A tyrosine on a strand is the only aromatic side chain in the patch of target examined here. Around it lie small and nonpolar helix residues, a glutamate that carries a negative charge, and a neighboring strand that offers a glutamine. The target is a KTSC domain-containing protein from Rhizobiaceae, and the sequence shown may be one domain of it. The binder is a nanobody of 112 residues. The structures and effects described below are a model's predictions: plausible, but not tested by experiment.

Target sequence: MSTLDDGRVDGKYPLTYRNFGAIFIALRGVSMRLRIAFVFAVLAVSPVSAEELCPKYGKCVPADQFACQEVDRSSVVTRVCYNEAKAYMIIRLKKTDYHYCDVDPATVSDLLTSQSIGRFYNKHIKGSATNGRFDCRTHPVPTF

Starting nanobody: EVQLVESGGGLVQAGGSLRLSCVASGITLGKNPVAWYRQPPGNERDWVATIITSMTFYADSVKGRFTVSRDNAKNTLYLQMNSLEPEDTATYYCWDVNRDIWGQGTLVTVSS

Folding the sequences together gives this model.
Amino acid sequence: MSTLDDGRVDGKYPLTYRNFGAIFIALRGVSMRLRIAFVFAVLAVSPVSAEELCPKYGKCVPADQFACQEVDRSSVVTRVCYNEAKAYMIIRLKKTDYHYCDVDPATVSDLLTSQSIGRFYNKHIKGSATNGRFDCRTHPVPTF
Amino acid sequence: EVQLVESGGGLVQAGGSLRLSCVASGITLGKNPVAWYRQPPGNERDWVATIITSMTFYADSVKGRFTVSRDNAKNTLYLQMNSLEPEDTATYYCWDVNRDIWGQGTLVTVSS
């Protein structure tokens, strides 16, 4: 019996972590029996996470350079990440990230506000439907 | 019942500023896409701006002058309009995209 098929729990975007560890909040109730070990473990642990977006056909890029929108109303398009200054979009289709270049902000807004996000992608973004209009092979790929 | 109510329109001189509000009742705006449109007198409704969670998008004609924002605690969408021009004269509407619900509109008149 499958009990865990809701990808939305795992689709939540974590906050970008560029700063030092915010391990935690309060150690109230830590007994004297563990103080020495806890002090060393706490001081030795610094949660540093450099989350990256790794499109299938491109280099990994720092996620904190993108605004990302989790998509709950499409079973195919599950996340859209966009850097407006560089006109660079990374779309997650199911479990795989794909990149698109020279994407204007109006197109990204239209995608995210369309009645069917999946149909919009297939018709207006996908390379075979647009004669490669946003294909990163024929556009400069941004560096970060 | 579900309503979006715009307010904050009025008469302003060119170069001035206004802040429009769109208050939702009966629904939570939350992370859902919400947009501002405007209808100049005698013309079709034009897209102005969209906010989706933390993403914001602007029409070229308003980029750099208008700022859309959201206050989830007040269930309210804002449009800050600066450096207003006579061409910005229109009735402004907010739109809950997923529910296809429009507000009644608020009139902005920019005089020269």
């Amino acid at each position: 019996m499958s009990t865990l098929d809701d990808g939305r729990v795992d689709g939540k975007y974590p906050l970008t972590y560029r700063n030092f560890g915010a391990i935690f909040i309060a150690l109230r109730g830590v007994s004297m029996r563990l103080r020495i070990a806890f002090v060393f473990a706490v001081l030795a642990v610094s949660p540093v996470s450099a989350e990256e977006l790794c499109p299938k056909y491109g280099k990994c890029v720092p996620a904190d350079q993108f605004a990302c929108q989790e998509v709950d109303r499409s079973s195919v398009v599950t996340r859209v990440c966009y850097n407006e200054a560089k006109a660079y979009m990374i779309i997650r289709l199911k479990k795989t990230d794909y990149h698109y270049c020279d994407v204007d902000p109006a197109t990204v807004s239209d995608l995210l506000t369309s009645q069917s996000i999946g149909r919009f992608y297939n018709k207006h973004i996908k390379g075979s439907a647009t004669n490669g209009r946003f294909d990163c092979r024929t556009h400069p790929v941004p560096t970060f | 019942e579900v309503q979006l109510v715009e307010s904050g329109g009025g008469l302003v001189q060119a170069g001035g500023s206004l802040r429009l509000s769109c208050v939702a009742s009966g629904i939570t705006l939350g992370k859902n896409p919400v947009a501002w449109y405007r209808q100049p007198p005698g013309n079709e409704r034009d897209w102005v701006a969209t906010i989706i969670t933390s993403m914001t998008f602007y029409a070229d004609s308003v980029k750099g002058r208008f700022t859309v924002s959201r206050d989830n605690a007040k269930n309210t969408l804002y449009l800050q309009m600066n450096s207003l021009e006579p061409e910005d004269t229109a009735t402004y509407y907010c739109w809950d995209v997923n529910r296809d619900i429009w507000g009644q509109g608020t009139l902005v008149t920019v005089s020269s």

Numbering is sequential along each chain. The tyrosine is the target's Tyr82. In the starting model, Phe57 in the nanobody's CDR2 packed against it and against the target's Pro105, Val108, Ser109 and Leu112. Elsewhere in CDR2, Thr50 hydrogen-bonded to target Ser109, Thr53 hydrogen-bonded to target Gln69, Ile52 packed on target Gln69 and Leu112, and Met55 lay over target Ala67, Cys68 and Gln69. From the framework, Trp47 packed on target Ala106 and Ser109, and Lys63 formed a salt bridge with target Glu84. In CDR3, Val97 met target Thr113, and Asn98 packed on and hydrogen-bonded to target Arg73. This design was the first baseline.

Round 1 combined two CDR2 mutations, isoleucine 52 to threonine and phenylalanine 57 to tyrosine. Predicted affinity fell, and the baseline stayed as it was. Ile52 had packed on target Gln69 and Leu112, and Phe57 on the group around target Tyr82. The variant had no reliably modelled placement, so its new contacts are unknown. Both mutations add a hydroxyl to a largely nonpolar area, which may be part of the cost, but the pair cannot be separated.

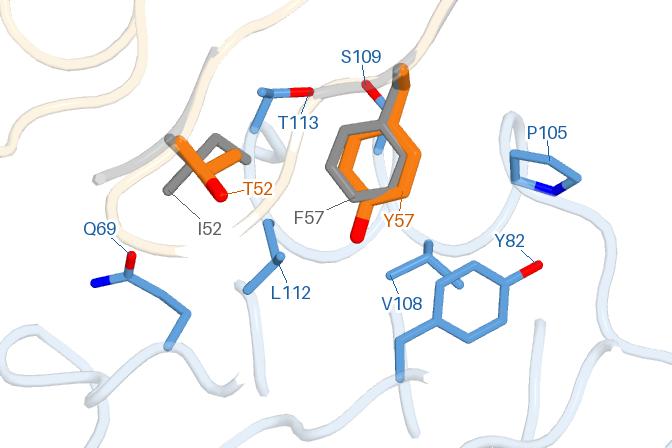
Isoleucine 52 to threonine and phenylalanine 57 to tyrosine, with the variant laid onto the earlier design's pose: old side chains gray, new ones orange, and target residues including Gln69, Tyr82, Val108 and Leu112 blue. Only one of the repeated predictions is pictured each time, with dashes for its possible hydrogen bonds; some don't hold up in repeat predictions, and the text doesn't count them.

Round 2 made a single mutation in CDR3, valine 97 to isoleucine. Predicted affinity fell again, so valine stayed. Val97 had packed on target Thr113. Isoleucine is just as nonpolar but slightly larger, so the extra bulk may have been poorly accommodated. The model gave no dependable pose to confirm this.

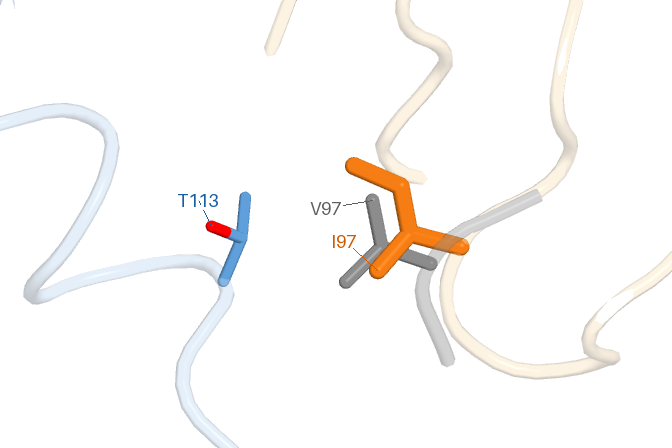
Valine 97 to isoleucine, beside target Thr113.

Round 3 changed three CDR2 residues together: serine 54 to glycine, methionine 55 to isoleucine and threonine 56 to isoleucine. The result was a fall in predicted affinity, and none of the three was kept. In the baseline, Met55 covered target Ala67, Cys68 and Gln69, while Ser54 had no steady contact and Thr56 only grazed target Glu84. The shorter isoleucine at 55 may have covered less of the strand, but the variant's binding mode was too uncertain to show it.

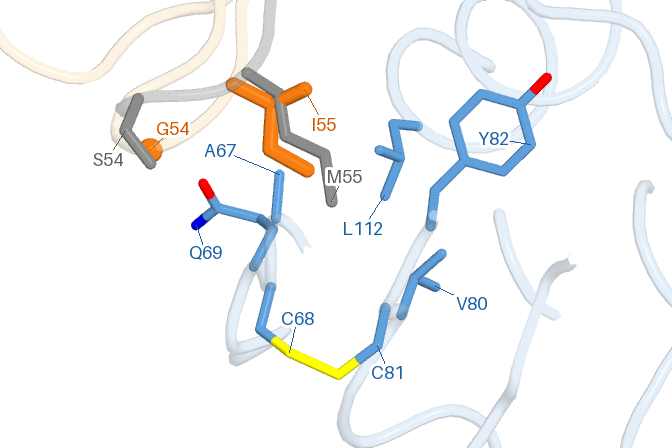
Methionine 55 to isoleucine and serine 54 to glycine, near target Ala67, Cys68, Gln69 and Tyr82.

Round 4 paired threonine 50 to serine in CDR2 with asparagine 98 to histidine in CDR3. Predicted affinity fell, leaving the baseline unchanged. Thr50 had hydrogen-bonded to target Ser109, and Asn98 to target Arg73. Serine keeps a hydroxyl, whereas histidine is bulkier than asparagine and can carry a positive charge, which would sit poorly beside an arginine. That is only a possible reason, since the model was unsure of the pose and the mutations came together.

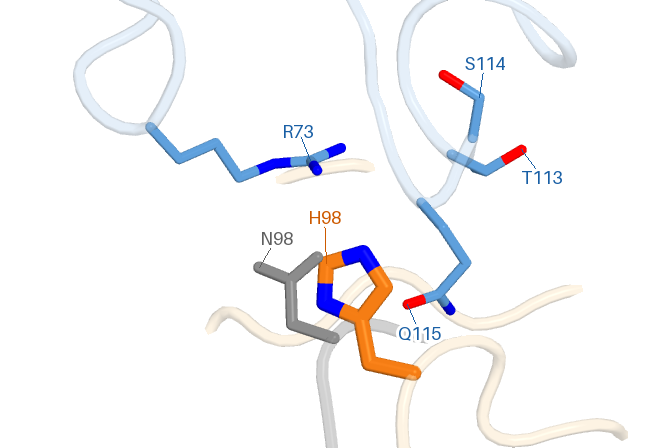
Asparagine 98 to histidine, near target Arg73, Thr113, Ser114 and Gln115.

Round 5 joined proline 33 to isoleucine in CDR1 with isoleucine 52 to leucine in CDR2. Predicted affinity rose, and both mutations entered the baseline. Pro33 had made only slight contact with target Leu112 and Thr113, while Ile33 packed on target Gln69. Leu52 kept the contacts of Ile52, with target Gln69 and Leu112. The gain came even though Asn98 lost its hydrogen bond to target Arg73. The larger nonpolar side chain at 33 probably helped, though the two mutations were not tested apart.

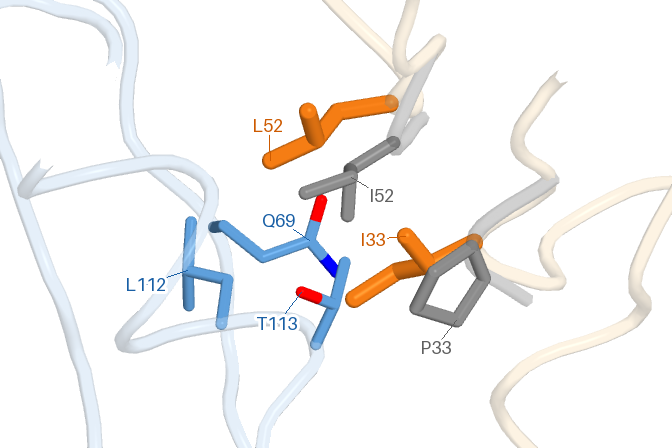
Isoleucine 52 to leucine and proline 33 to isoleucine, near target Gln69, Leu112 and Thr113.

Round 6 placed two rings in CDR2: leucine 52 to histidine and methionine 55 to tryptophan. Predicted affinity fell sharply, and the baseline kept Leu52 and Met55. Leu52 had packed on target Gln69 and Leu112, and Met55 on target Ala67. Histidine is more polar than leucine and tryptophan much bulkier than methionine, so either could have disturbed the fit. With no trustworthy pose, the blame cannot be divided.

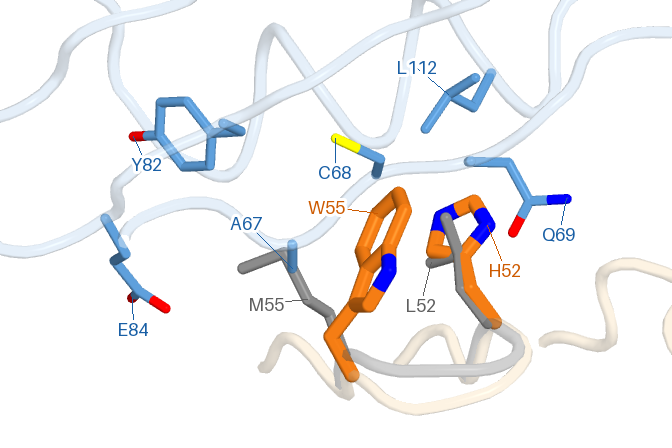
Methionine 55 to tryptophan and leucine 52 to histidine, with the variant laid onto the earlier design's pose, near target Ala67, Gln69, Tyr82 and Leu112.

Round 7 made one mutation, phenylalanine 57 to leucine, in the part of CDR2 that faces target Tyr82. Predicted affinity rose by a large margin, and Leu57 joined the baseline. Leucine touched the same target residues as phenylalanine had: Tyr82, Pro105, Val108 and Ser109. The framework's Trp47 also gained packing on target Pro105. The smaller, flexible side chain may simply fit this nonpolar surface better than a flat ring, but the contacts alone do not account for so large a gain.

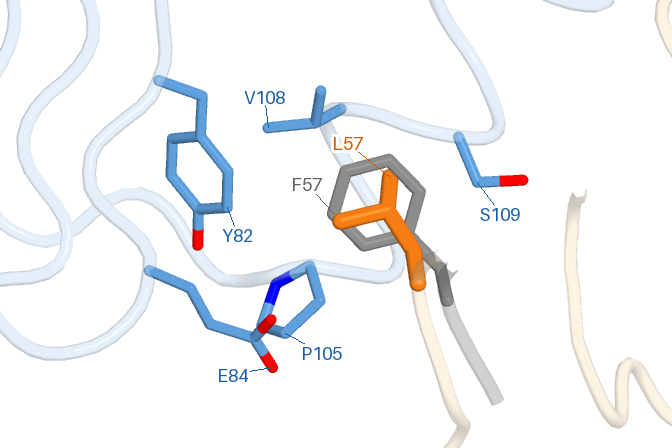
Phenylalanine 57 to leucine, near target Tyr82, Pro105, Val108 and Ser109.

Round 8 returned to the CDR2 trio of round 3, now on the updated baseline: serine 54 to glycine, methionine 55 to isoleucine and threonine 56 to isoleucine. This time predicted affinity rose, and all three were carried forward. The pose shifted. The side chain of Ser54 had hydrogen-bonded to the backbone of target Cys68, and Gly54 merely skimmed target Ala67. Ile55 kept the packing on target Ala67 but not on Tyr82, and residue 56 still only brushed target Glu84. Ile33 gained packing on target Gln69, while Leu52 lost its contact there and Leu57 its contact with target Ser109. On balance these contacts do not explain the gain. The contrast with round 3 suggests that the trio's effect depends on the residues around it.

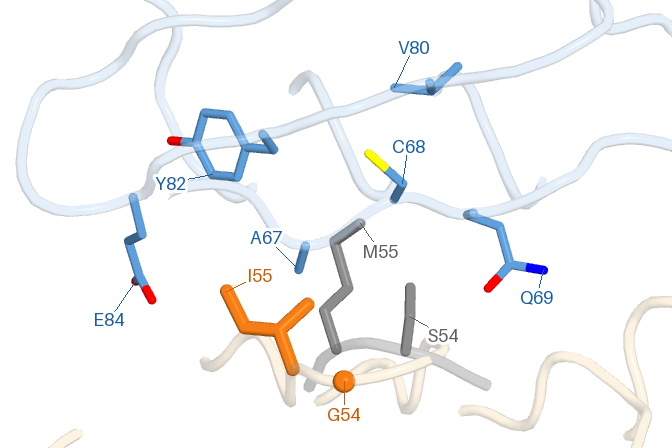
Methionine 55 to isoleucine and serine 54 to glycine, near target Ala67, Cys68, Gln69 and Tyr82.

Round 9 tested threonine 53 to methionine, alone, in CDR2. Predicted affinity dropped steeply, so threonine remained. Thr53 had made two hydrogen bonds to target Gln69, one from its backbone and one from its side chain. Met53 replaced them with packing on target Ala67, Cys68 and Gln69, and the pose shifted. Methionine's side chain is nonpolar, so the added packing probably did not repay the lost hydrogen bonds to a polar glutamine.

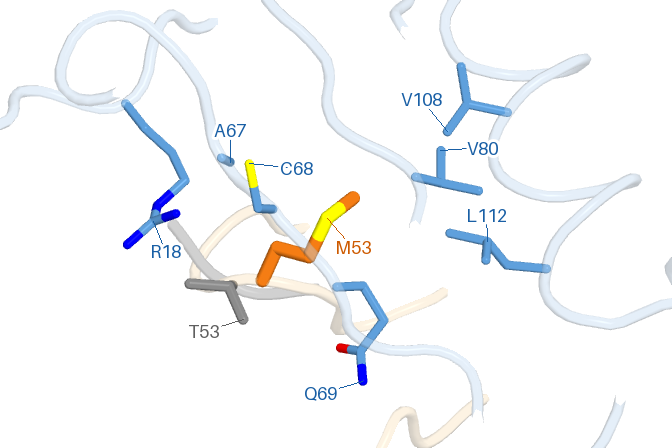
Threonine 53 to methionine, with the old binder laid onto the new pose, near target Ala67, Cys68, Gln69 and Leu112.

Round 10 altered three CDR2 positions: threonine 50 to alanine, leucine 52 to valine and isoleucine 55 to phenylalanine. There was a large fall in predicted affinity, and the baseline held. Thr50 had hydrogen-bonded to target Ser109, Leu52 had packed on target Leu112, and Ile55 on target Ala67. Alanine has no hydroxyl with which to replace the first of these, a likely part of the loss. The variant's pose was unclear, and the three effects remain entangled.

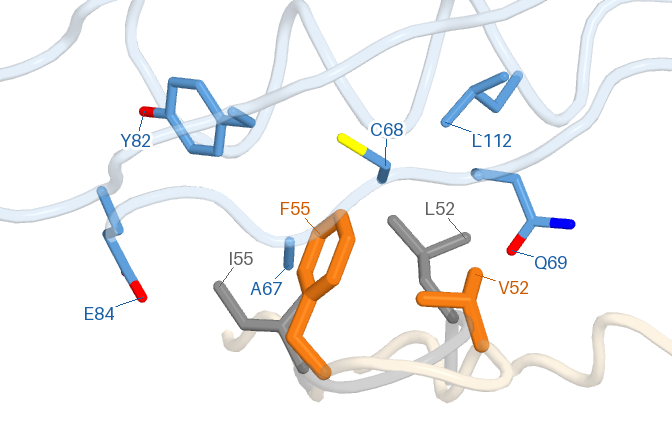
Isoleucine 55 to phenylalanine and leucine 52 to valine, with the variant laid onto the earlier design's pose, near target Ala67, Gln69, Tyr82 and Leu112.

Round 11 coupled lysine 31 to asparagine in CDR1 with isoleucine 55 to methionine in CDR2. Predicted affinity fell, and neither mutation was kept. Residue 31 had no steady target contact before or after. Met55 reached more of the target than Ile55 had, adding Cys68 and Leu112 to Ala67. In the shifted pose, Leu52 gained target Gln69 and Leu57 gained target Ser109, but Ile33 lost its packing on Gln69. More contacts did not mean a better prediction, and this list does not explain why.

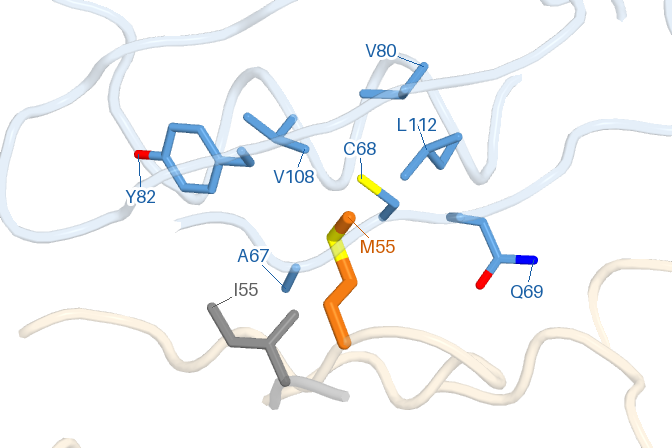
Isoleucine 55 to methionine, near target Ala67, Cys68, Tyr82 and Leu112.

Round 12 carried the same two mutations plus a third, glycine 30 to lysine, also in CDR1. Predicted affinity fell heavily, and the baseline was unchanged. Neither Lys30 nor Asn31 made a steady target contact, while Met55 packed on target Ala67 and Cys68. Lysine 30 is the only difference from round 11, where the fall was smaller, so it appears to have added to the harm. The contacts do not show how.

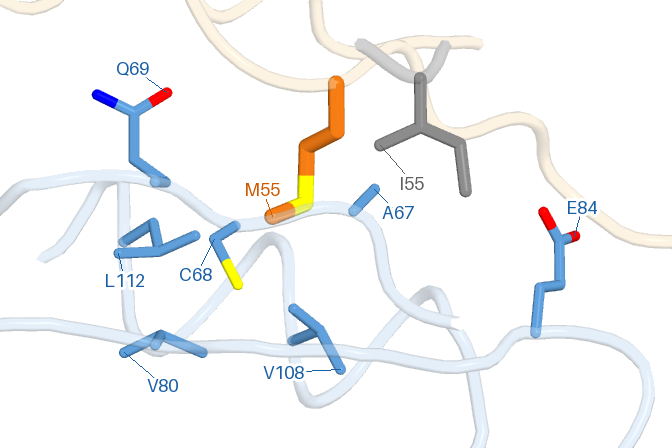
Isoleucine 55 to methionine, near target Ala67, Cys68, Gln69 and Leu112.

Round 13 combined isoleucine 33 to leucine in CDR1 with valine 97 to isoleucine in CDR3. Predicted affinity was far lower, so Ile33 and Val97 stayed. Ile33 had packed on target Gln69, whereas Leu33 only skimmed target Gln69, Arg73 and Leu112. Ile97 still packed on target Thr113, and the pose shifted. The weakened contact at 33 may have contributed, even though leucine and isoleucine are equally greasy and similar in size.

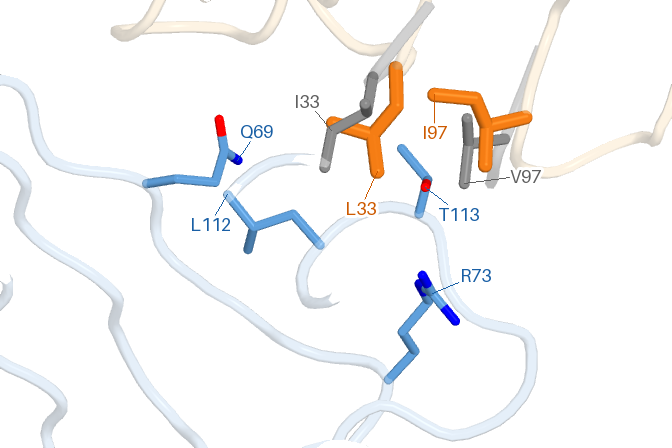
Isoleucine 33 to leucine and valine 97 to isoleucine, near target Gln69, Arg73, Leu112 and Thr113.

Round 14 made one CDR2 mutation, leucine 57 to valine. Predicted affinity fell by a wide margin, and leucine was retained. Leu57 had packed on target Tyr82, Pro105 and Val108. Valine is nonpolar too, but shorter, so it probably fills less of the space there. The model could not place the variant with confidence.

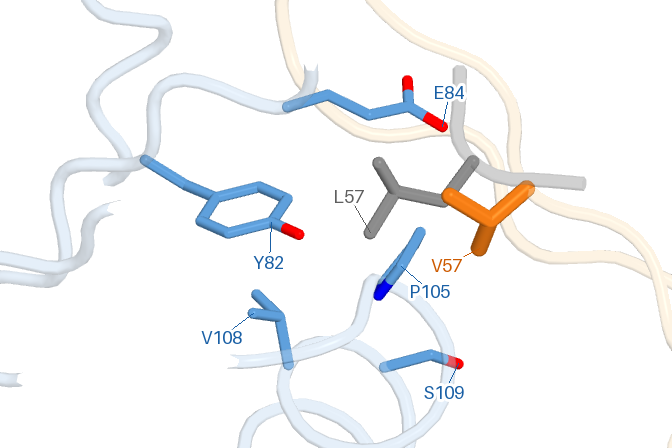
Leucine 57 to valine, near target Tyr82, Pro105, Val108 and Ser109.

Round 15 joined isoleucine 33 to glutamine in CDR1 with threonine 53 to tyrosine in CDR2. Predicted affinity fell far below the baseline, which did not change. Both original residues had met target Gln69, Ile33 by packing and Thr53 through its two hydrogen bonds. Tyrosine keeps a hydroxyl but is much larger than threonine, so crowding is one possible cause. The uncertain pose leaves that open, along with the share due to Gln33.

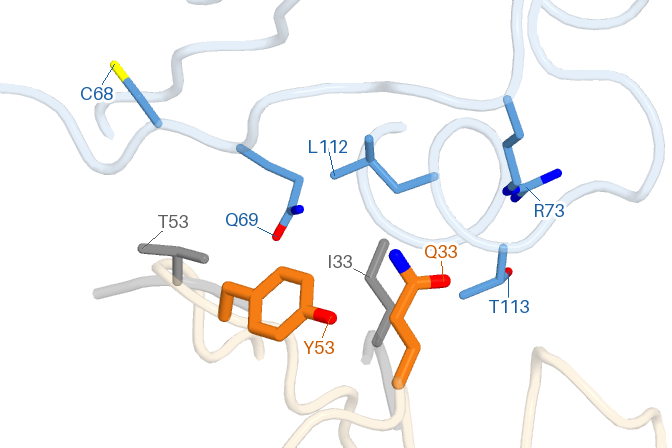
Threonine 53 to tyrosine and isoleucine 33 to glutamine, near target Cys68, Gln69, Arg73 and Leu112.

Round 16 changed two CDR2 threonines, threonine 50 to leucine and threonine 53 to histidine. A large drop in predicted affinity followed, and both threonines stayed. Leu50 packed on target Ser109 but lost the hydrogen bond, and His53 lost both bonds to target Gln69, only grazing it and Cys68. Leu52 gained packing on target Gln69, and Leu57 on target Glu84. Those additions probably could not offset the lost polar contacts.

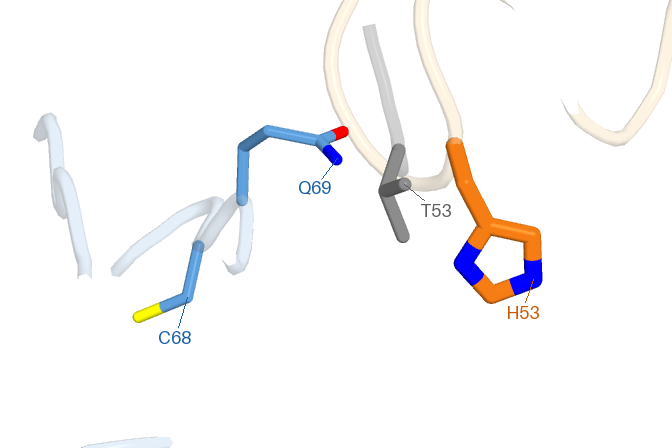
Threonine 53 to histidine, near target Cys68 and Gln69.

Round 17 made a single reversal in CDR1, isoleucine 33 to proline. Predicted affinity fell, and isoleucine stayed. Pro33 had no steady target contact, whereas Ile33 had packed on target Gln69. The pose shifted, bringing Leu52 onto target Gln69, a hydrogen bond from the backbone of Gly54 to Gln69, and Ile55 onto target Cys68. Losing the larger nonpolar side chain at 33 probably outweighed these gains.

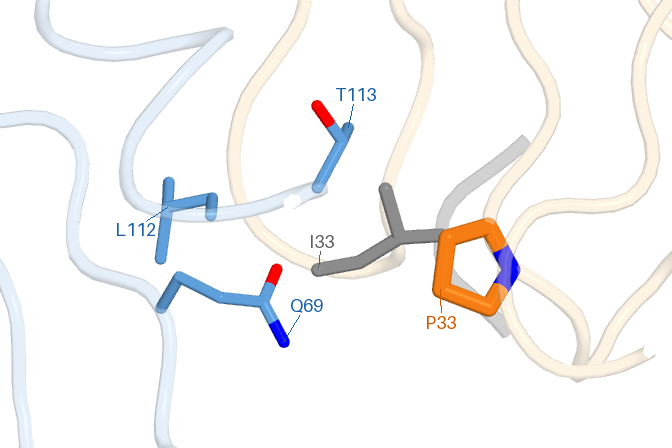
Isoleucine 33 to proline, near target Gln69, Leu112 and Thr113.

Round 18 combined isoleucine 33 to leucine, leucine 57 to isoleucine and valine 97 to threonine, spanning all three CDRs. Predicted affinity fell far, and the baseline stood. The original residues had packed on target Gln69, on target Tyr82, Pro105 and Val108, and on target Thr113, respectively. Isoleucine 57 matches leucine in size but branches closer to the backbone, which may suit the surface less well. Without a settled pose, no single mutation can be held responsible.

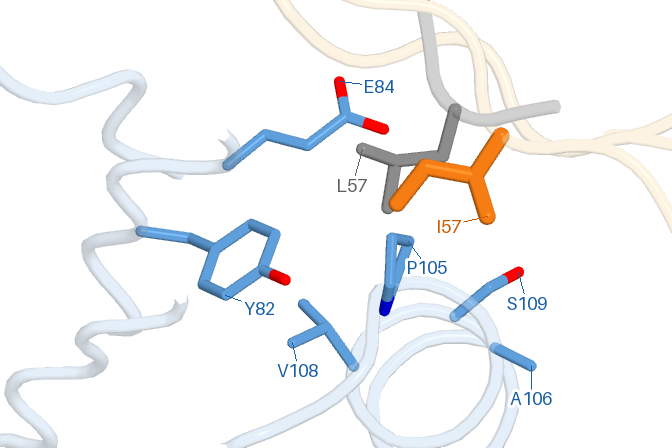
Leucine 57 to isoleucine, near target Tyr82, Pro105, Val108 and Ser109.

The best design overall was therefore the one from round 8. It differs from the start by proline 33 to isoleucine, isoleucine 52 to leucine, serine 54 to glycine, methionine 55 to isoleucine, threonine 56 to isoleucine and phenylalanine 57 to leucine. Its predicted affinity is far above that of the starting design, and its interface is modelled with confidence.

Final nanobody: EVQLVESGGGLVQAGGSLRLSCVASGITLGKNIVAWYRQPPGNERDWVATILTGIILYADSVKGRFTVSRDNAKNTLYLQMNSLEPEDTATYYCWDVNRDIWGQGTLVTVSS

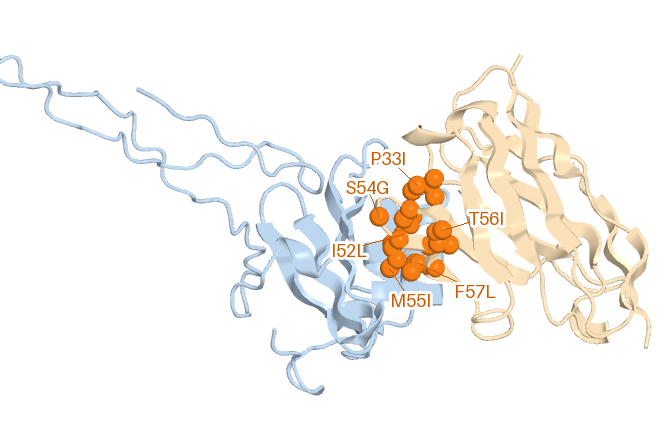
The whole final complex, with the target pale blue, the nanobody pale orange and the side chains that differ from the start shown as orange spheres.

For this target, the predictions favor a CDR2 that is nonpolar at some positions and hydrogen-bonding at others. The clearest lesson is at binder position 57, against target Tyr82, Pro105 and Val108. Leucine was far better than phenylalanine, and valine alone was far worse than leucine. Tyrosine and isoleucine also appeared only in designs that fell, though always with other mutations.

Position 53 favors threonine, which hydrogen-bonds to target Gln69. Methionine alone was costly, and tyrosine and histidine came in losing combinations. Threonine at 50, bonded to target Ser109, also looks worth keeping, but serine, alanine and leucine were never tested there by themselves.

At position 33, isoleucine is favored over proline, while leucine and glutamine failed only in company. Leucine at 52 arrived in a winning pair, and threonine, histidine and valine there in losing sets, so a nonpolar side chain of leucine's size is a reasonable but unisolated preference. Isoleucine at 55 is likewise tied to its neighbors: it came with a loss in round 3 and a gain in round 8. Valine at 97 is best left alone, since isoleucine by itself lowered the prediction.

Trp47 and Lys63 were never varied. The first packs on target Pro105, Ala106 and Ser109 and hydrogen-bonds to Ser109, and the second pairs its positive charge with target Glu84, so both are sensible to keep. The hydrogen bond from Asn98 to target Arg73 seems dispensable, because predicted affinity rose when it was lost. What the predictions advise against is trading the hydrogen bonds at 53 for packing, shortening the side chain at 57, adding a lysine at 30, or judging a mutation by its number of contacts alone.